How a minibinder meets arsenate reductase: seventeen variants, one question at a time

What do you offer a proline? It has a stiff ring, no charge, and a place on an exposed loop. Here one such proline meets more of the binder than any other target residue does, so keep it in view. It belongs to arsenate reductase from an unclassified Candidatus Omnitrophota bacterium, an enzyme of a family that reduces arsenate to arsenite. The binder is a minibinder of 94 residues. Its structures, and every change in binding reported here, are a model's calculations; none has been measured.

Target sequence: MEKITIYQKPTCTTCKEVYQILKETNTDFDAVDYFTDPIPKAKLRELIQKLGLPVEELIRKKDQLFGDLRLGEKKLTEGQWLDLLAIYPDLLVRPIVEKGDKAIVARPARKIREFLMPAVSTEIPESGATHNLPAGQAGAQSATDGLIVDR
Starting binder sequence: DEEIIEEALEVLYRIVSGGEKKEDKKRLRKVIKRLRRRFGVKFEFDVDDDDEESRFRAILFAYRFLGRYYFMSGNAEKFSAVASLFDEKVRRRR

Predicted structure:
């Protein structure tokens, strides 16, 4: 079964909202307070892959530390960005919710509801199981539910 | 100002590099308290607690301080080294 993990700051409003949605939907999940229990760099790489975003998109640019380190004036490698995100949790967008091979930045919190919905695949299964592709229906993409691929 | 930074770096570097001395626990507490006053750094932990969780938080503070110092001073080599040691400490915690 797909394991669900939320990476959060417990005092963050959006994190609290997503946490409540996970509880209210009776979802089996693990919660990681990455301020006290930092995310290993290998896991951060894995999350970035699942999010499908460039590492620069994972930076909270409004955070005071972004300004204090003058990050807007610097050209950093992906490895340097990863080092900063691993060491300094305030720089990382939150919450991140990981489900199987996918992840989203659940901001605003309501995004988690679509992400939790069972997938109605728009991809054709290779087996003889005939797909129910909703040709021309406006809801075809809503039938893909919580499959979110951020650019 | 530089004297506090040098003392902090000396103690924190020994902790990061594995050369920690007996008196470094007390020095770490002193350094953290001085850094909070001098630079207004806010962390939620009790430096006087000797349990493993409080010790881990103090060590994370040390890595984060060293990383910030080297990053801001343009010392990419030492920043990268601190980042590697931070990640190793995080991995070993689990």
């Amino acid at each position: 079964m797909e394991k669900i993990t939320i990476y959060q700051k417990p005092t963050c409003t959006t994190c609290k909202e997503v946490y409540q949605i996970l509880k209210e939907t009776n979802t089996d999940f693990d919660a990681v307070d990455y301020f006290t229990d930092p995310i290993p760099k290998a896991k951060l790489r894995e999350l970035i892959q699942k999010l499908g975003l460039p590492v620069e998109e994972l930076i909270r640019k409004k955070d005071q530390l972004f300004g204090d380190l003058r990050l807007g004036e610097k050209k950093l490698t992906e490895g340097q960005w990863l080092d900063l995100l691993a060491i300094y949790p305030d720089l990382l967008v939150r919450p991140i919710v990981e489900k199987g091979d996918k992840a989203i930045v659940a901001r605003p919190a309501r995004k988690i509801r679509e992400f939790l919905m069972p997938a109605v695949s728009t991809e054709i299964p290779e087996s003889g199981a005939t797909h129910n592709l909703p040709a021309g229906q406006a809801g075809a993409q809503s039938a893909t539910d919580g499959l979110i691929v951020d650019r | 100002d530089e004297e506090i930074i040098e003392e902090a770096l000396e103690v924190l570097y020994r902790i990061v590099s594995g050369g920690e001395k007996k008196e470094d626990k007390k020095r770490l507490r002193k350094v953290i308290k001085r850094l909070r006053r001098r630079f207004g750094v806010k962390f939620e932990f009790d430096v006087d607690d000797d349990d493993e969780e409080s010790r881990f938080r103090a060590i994370l503070f040390a890595y984060r301080f060293l990383g910030r110092y080297y990053f801001m001073s343009g010392n990419a080599e030492k920043f990268s080294a601190v980042a590697s040691l931070f990640d190793e400490k995080v991995r070993r915690r689990r």

The proline is the target's P38. In the starting model, the binder's F56 and L60 on helix 3, F86 and V90 on helix 4, and R94 in the end loop all reach it. Nearby, binder F71 lies among target L69, L71, K74, L76 and L84, binder R68 pairs its charge with target D68, and binder R64 bonds to the backbone of target I87. Each variant below is compared with the parent sequence, the best design so far.

1. Can the edge of the proline contact take a charge? The edits are R57L and V90R. On helix 3, R57 only grazes target T36; on helix 4, V90 packs against P38 and P40.
Prediction: this variant comes out far behind the parent sequence, which stays. Neither L57 nor R90 keeps a steady target contact, and the binder shifts in its pose. F56 moves from P38 to T36, and F86 loses I87. A likely reason is that a charged arginine is a poor replacement for a greasy valine beside two prolines, though the pair was tested together.

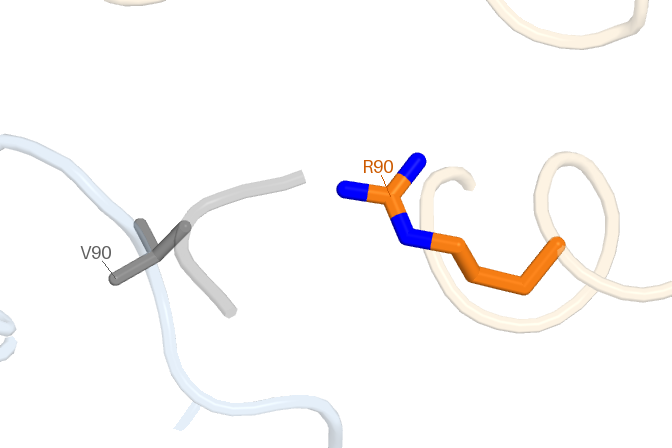
Close-up of V90R, with the old binder laid onto the new pose: old side chain gray, new one orange, target blue, and no target residue close enough to be drawn. Here and below, any dashes link polar atoms that lie close in one sampled model; only those that persist from model to model count as bonds in the text.

2. Does a greasy pocket mind one added hydroxyl? The edits are F56L and F71Y, both on helix 3. F56 packs on P38, while F71 touches L69, L71, K74, L76 and L84.
Prediction: the variant is expected to be a weaker binder, so the parent sequence is kept. L56 merely brushes T36, and Y71 holds all its old partners except L76. R64 gains a side-chain bond to the backbone of F35. Perhaps the smaller leucine gives up useful contact with the proline, but the hydroxyl at 71 may share the blame.

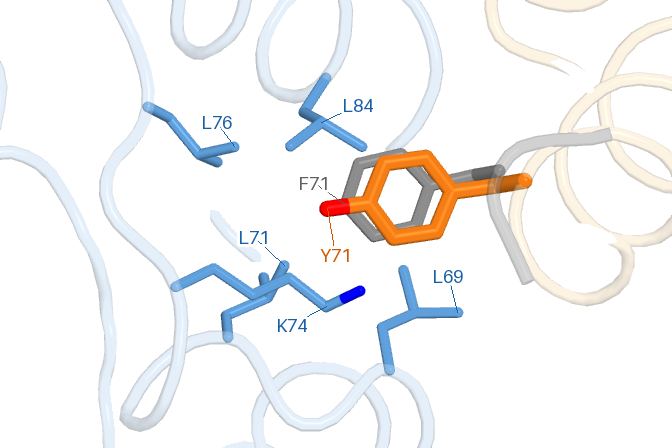
Close-up of F71Y with target residues L69, L71, K74, L76 and L84.

3. Must the binder's last residue be charged? The edits are R55I, on helix 3, and R94Q, in the end loop. R55 has no steady target contact; R94 bonds through its side chain to the backbone of P38 and packs on P40.
Prediction: this one is superior by the score, and both edits are carried forward into a new parent sequence. Q94 makes the same two contacts as R94 did, and I55 still touches nothing on the target. The contacts therefore don't explain the gain, nor show which edit brings it.

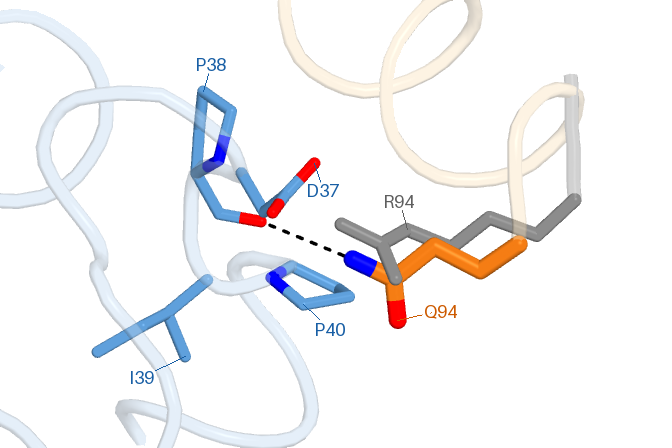
Close-up of R94Q with target residues D37, P38, I39 and P40.

4. Is one greasy side chain as good as another against a leucine? The edits are E44Q, in a loop without target contact, and M72L, on helix 3, where M72 packs on target L69.
Prediction: the two edits are harmless, with binding about level, and the parent sequence is unchanged. L72 packs on L69 just as the methionine did, which fits a swap between two uncharged, greasy side chains of similar size.

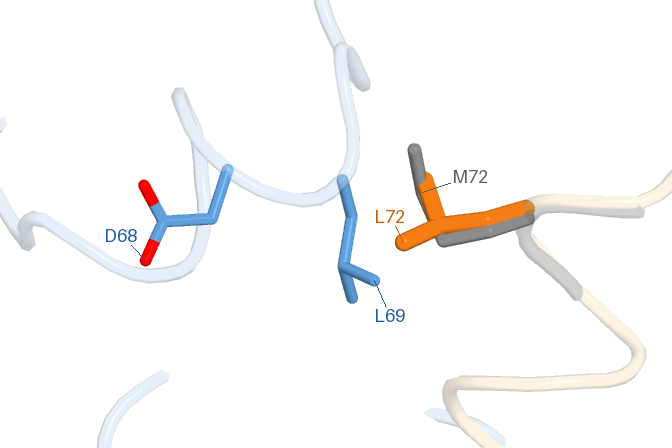
Close-up of M72L with target residues D68 and L69.

5. What happens if the partner of an acid loses its charge? The edits are F65D and R68L, both on helix 3. F65 has no steady target contact. R68 forms a salt bridge with D68, and its backbone bonds to Y88.
Prediction: the variant is predicted to bind worse, and it is set aside. L68 keeps the backbone bond and packs on L69 and Y88, but the salt bridge is gone. F56 also lets go of P38. Leucine cannot answer the charge of D68, a plausible cause, yet F65D came along and its share is unknown.

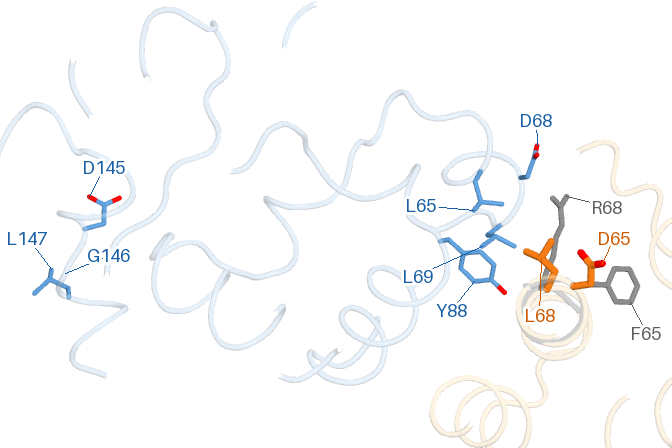
Close-up of R68L and F65D with target residues L65, D68, L69, Y88, D145, G146 and L147.

6. Would a polar but neutral side chain do better at that spot? The edits are R68Q and, on helix 4, F79R. R68 has the contacts just described; F79 packs on D83, L84 and I87.
Prediction: by the score this is inferior to the parent sequence, which remains. Q68 finds a side-chain bond to the backbone of I87, while R79 comes only loosely near Q80. The pose shifts, and R64 loses its bonds to I87 and Y88. Glutamine, like leucine, has no charge to set against D68, which may be part of the cost.

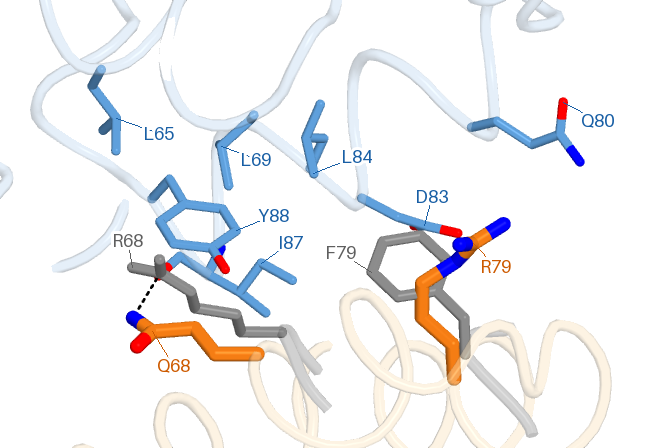
Close-up of R68Q and F79R with target residues L65, L69, Q80, D83, L84, I87 and Y88.

7. How much of the phenylalanine at 71 does the pocket need? The edits are L60R and F71T, on helix 3. L60 packs on P38, and F71 sits among its five partners.
Prediction: the pair is strongly harmful, and the parent sequence holds. R60 bonds through its side chain to the backbone of F35. T71 keeps only L69 and K74, adding a backbone bond to K74, and the pose shifts. Threonine is smaller and more polar than phenylalanine, so it probably fills the greasy pocket poorly; the part played by L60R cannot be separated.

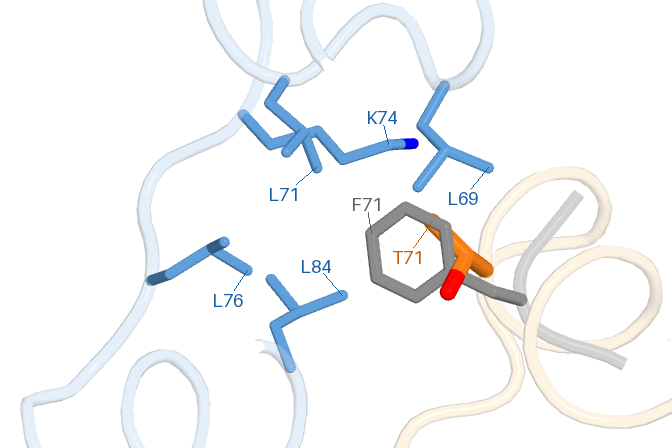
Close-up of F71T with target residues L69, L71, K74, L76 and L84.

8. Now put an acid at position 60. The edits are K42N, in a loop without target contact, and L60E, which replaces the leucine packed on P38. What should we expect?
Prediction: nothing much changes, with binding about equal, and the parent sequence stays. E60 has only a faint touch with F35 and P38. Meanwhile R57 gains a side-chain bond to the backbone of T36, and A83 packs on I87. Those gains may offset the lost leucine contact, or that contact may matter little.

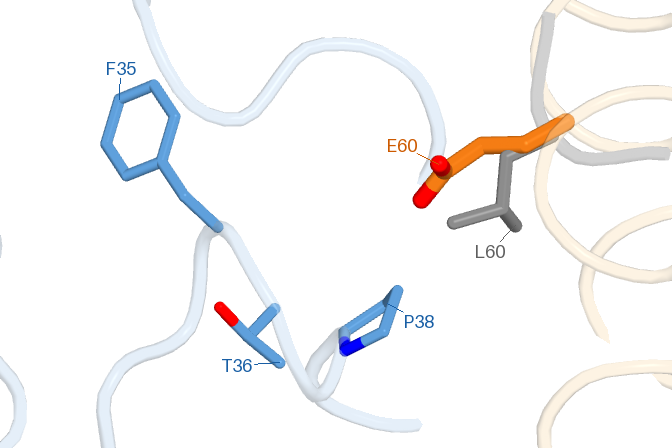
Close-up of L60E with target residues F35, T36 and P38.

9. Is the aromatic ring at 79 essential? The edits are F43R, in a loop away from the target, and F79V, on helix 4. F79 packs on D83, L84 and I87.
Prediction: the variant runs level with the parent sequence and does not replace it. V79 is too short to keep any steady target contact, though A83 now packs on I87. In this pairing, at least, the ring's contacts seem dispensable.

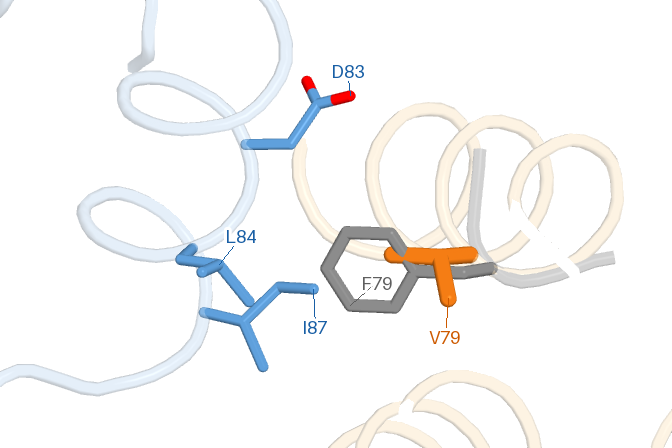
Close-up of F79V with target residues D83, L84 and I87.

10. Do two loop phenylalanines matter if they never settle on the target? The edits are F43A and F45H, neither starting from a steady contact.
Prediction: both edits look harmless, the result is about the same, and the parent sequence is retained. A43 and H45 also make no steady contact, so the interface gives no reason to expect a change.

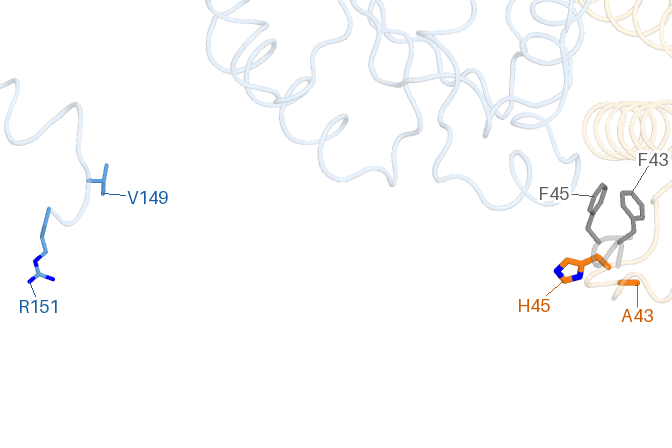
Close-up of F43A and F45H with target residues V149 and R151.

11. Can a residue matter without touching the target? The edits are D46M, in a loop, and F65K, on helix 3. Neither D46 nor F65 has a steady target contact.
Prediction: this variant comes out behind, and the parent sequence is kept. M46 and K65 touch nothing steadily either, and the one recorded change is a gain, A83 packing on I87. The contacts leave the loss unexplained.

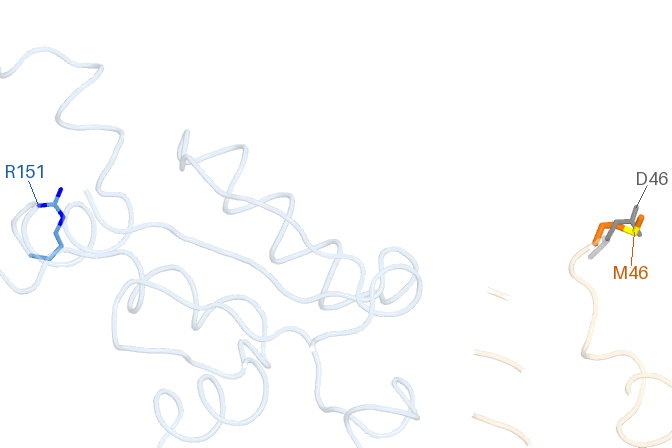
Close-up of D46M with target residue R151.

12. And what of two charged residues traded for greasy ones, away from the interface? The edits are E20L, in a loop, and K89F, on helix 4. Neither E20 nor K89 steadily touches the target.
Prediction: the variant is expected to be a stronger binder, so E20L and K89F join R55I and R94Q in the new parent sequence. L20 and F89 make no steady target contact, and D87 even stops packing on K41. Again the interface does not account for the gain.

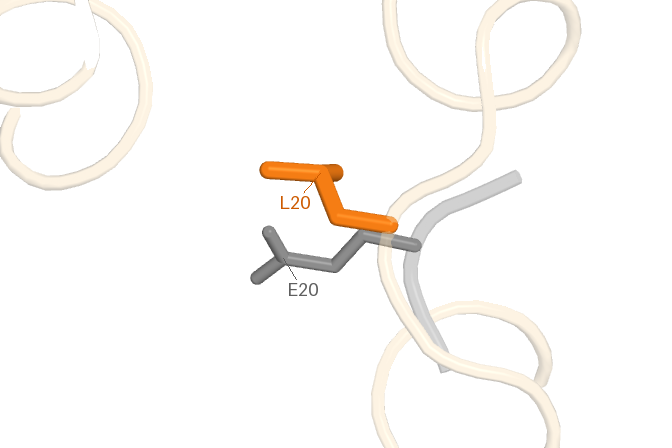
Close-up of E20L, with no target residue close enough to be drawn.

13. Does M72L behave the same in this new setting? It comes with A76M on helix 4. M72 packs on L69; A76 has no steady target contact.
Prediction: binding is about unchanged, and the parent sequence stands. L72 again packs on L69, and M76 reaches Q80. The added contact brings no visible benefit, while leucine once more seems an adequate stand-in for methionine.

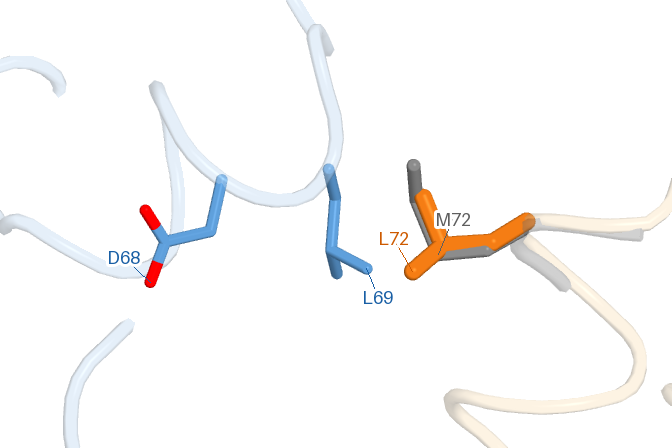
Close-up of M72L with target residues D68 and L69.

14. What if the ring at 86 shrinks to a small polar group? The edits are F86S, on helix 4, and Q94I, in the end loop. F86 packs on P38, A86 and I87; Q94 packs on P40.
Prediction: the variant is predicted to bind less well and is not adopted. Neither S86 nor I94 has a steady target contact. New packing by R68 on L69, A83 on I87 and D87 on K41 does not make up for it. Serine is probably too small and polar to replace the ring, though Q94I may contribute.

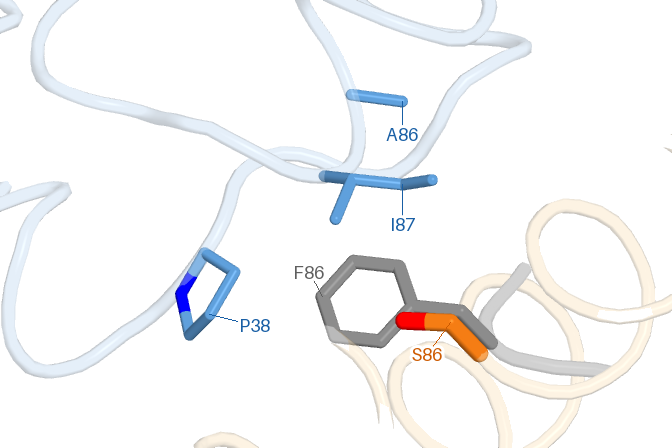
Close-up of F86S with target residues P38, A86 and I87.

15. Is there room for a bigger side chain at 83? The edits are K21T, in a loop without target contact, and A83V, on helix 4, where A83 packs on D83.
Prediction: the score barely separates the two designs, and the parent sequence remains. V83 packs on D83 and I87. Elsewhere R68 gains L69 and D87 gains K41, but F79 loses I87 and F86 loses A86. Gains and losses may simply balance.

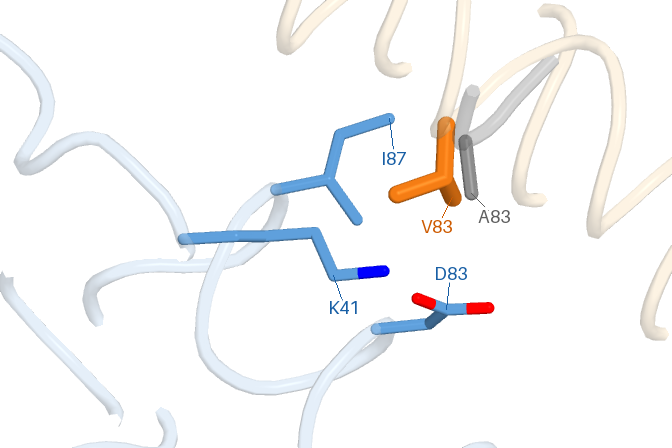
Close-up of A83V with target residues K41, D83 and I87.

16. Could a ring succeed at 68 where the chains tried earlier did not? The edits are R68Y and F79H. R68 pairs with D68 and bonds through its backbone to Y88; F79 packs on D83, L84 and I87.
Prediction: the variant is inferior by the score, and the parent sequence is unchanged. Y68 keeps the backbone bond and packs on L69, but the salt bridge disappears; H79 holds only L84. Losing the positive charge opposite D68 is the likelier cause, since F79V was harmless in its own pairing.

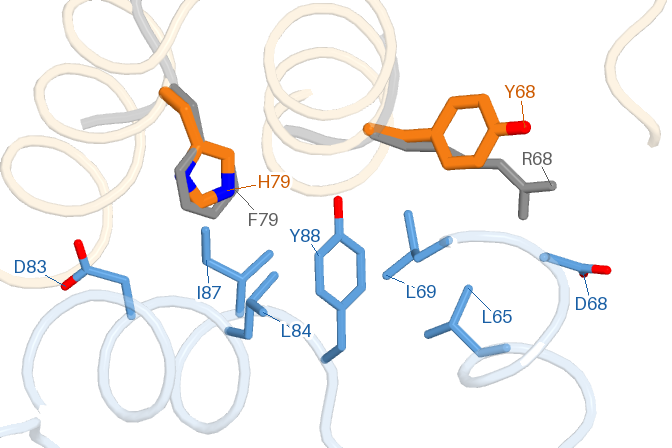
Close-up of R68Y and F79H with target residues L65, D68, L69, D83, L84, I87 and Y88.

17. Finally, what if the greasy pocket receives an acid? The edits are R64M and F71E, on helix 3. R64 bonds through its side chain to the backbone of I87, bonds through its backbone to Y88, and packs on I87, Y88 and P89; F71 has its five partners.
Prediction: the pair is expected to bind far more weakly, so the parent sequence stands. The binder takes a different pose, with M64 packed on L65, L69, L84 and Y88. E71 lies close to D68, and two negative charges repel, a likely part of the damage.

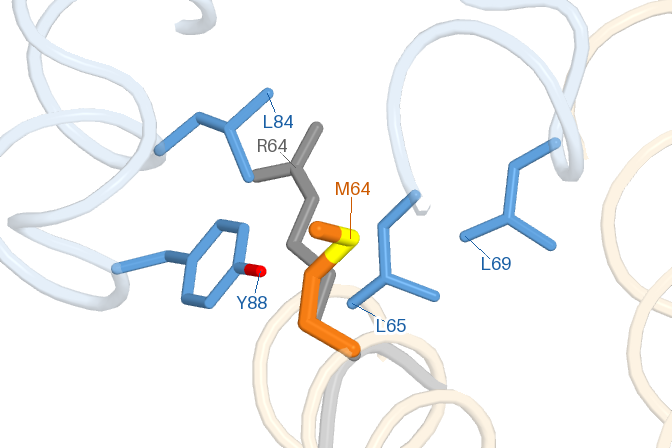
Close-up of R64M, with the old binder laid onto the new pose and target residues L65, L69, L84 and Y88.

The best design overall is therefore the start plus R55I, R94Q, E20L and K89F, and it is predicted to bind far better than the start.

Final binder sequence: DEEIIEEALEVLYRIVSGGLKKEDKKRLRKVIKRLRRRFGVKFEFDVDDDDEESIFRAILFAYRFLGRYYFMSGNAEKFSAVASLFDEFVRRRQ

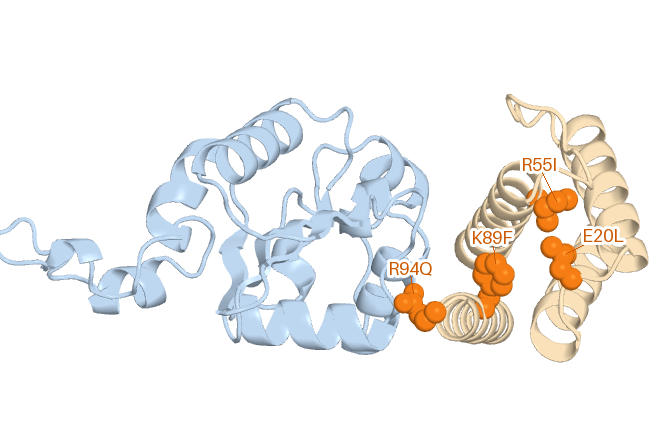
The whole final complex, target pale blue and binder pale orange, with the side chains that differ from the start as orange spheres.

So what does this target want from a binder? The predictions favor a large, greasy aromatic at 71, among L69, L71, K74, L76 and L84: tyrosine, threonine and glutamate all sat in losing pairs, the last two in the heaviest losses. They favor a positive charge at 68, facing D68, since leucine, glutamine and tyrosine each fell behind, though never alone. Around P38 they favor greasy side chains at 56, 86 and 90, again judged only from pairs.

Other positions are more forgiving. Methionine or leucine serves at 72, alanine or valine at 83, and valine is tolerated at 79. Position 60 is unsettled: glutamate was harmless, while arginine belonged to a badly losing pair. R64 makes several contacts, but its only replacement came with F71E, so its own worth is untested. Glutamine suits 94.

What should be avoided? Acids near D68, charged or small polar groups in the greasy contacts, and neutral side chains at 68. Treat F65 with care too: it touches no target residue, yet both variants that changed it lost. The edits that were kept make the same point, because their gains cannot be read from the interface alone.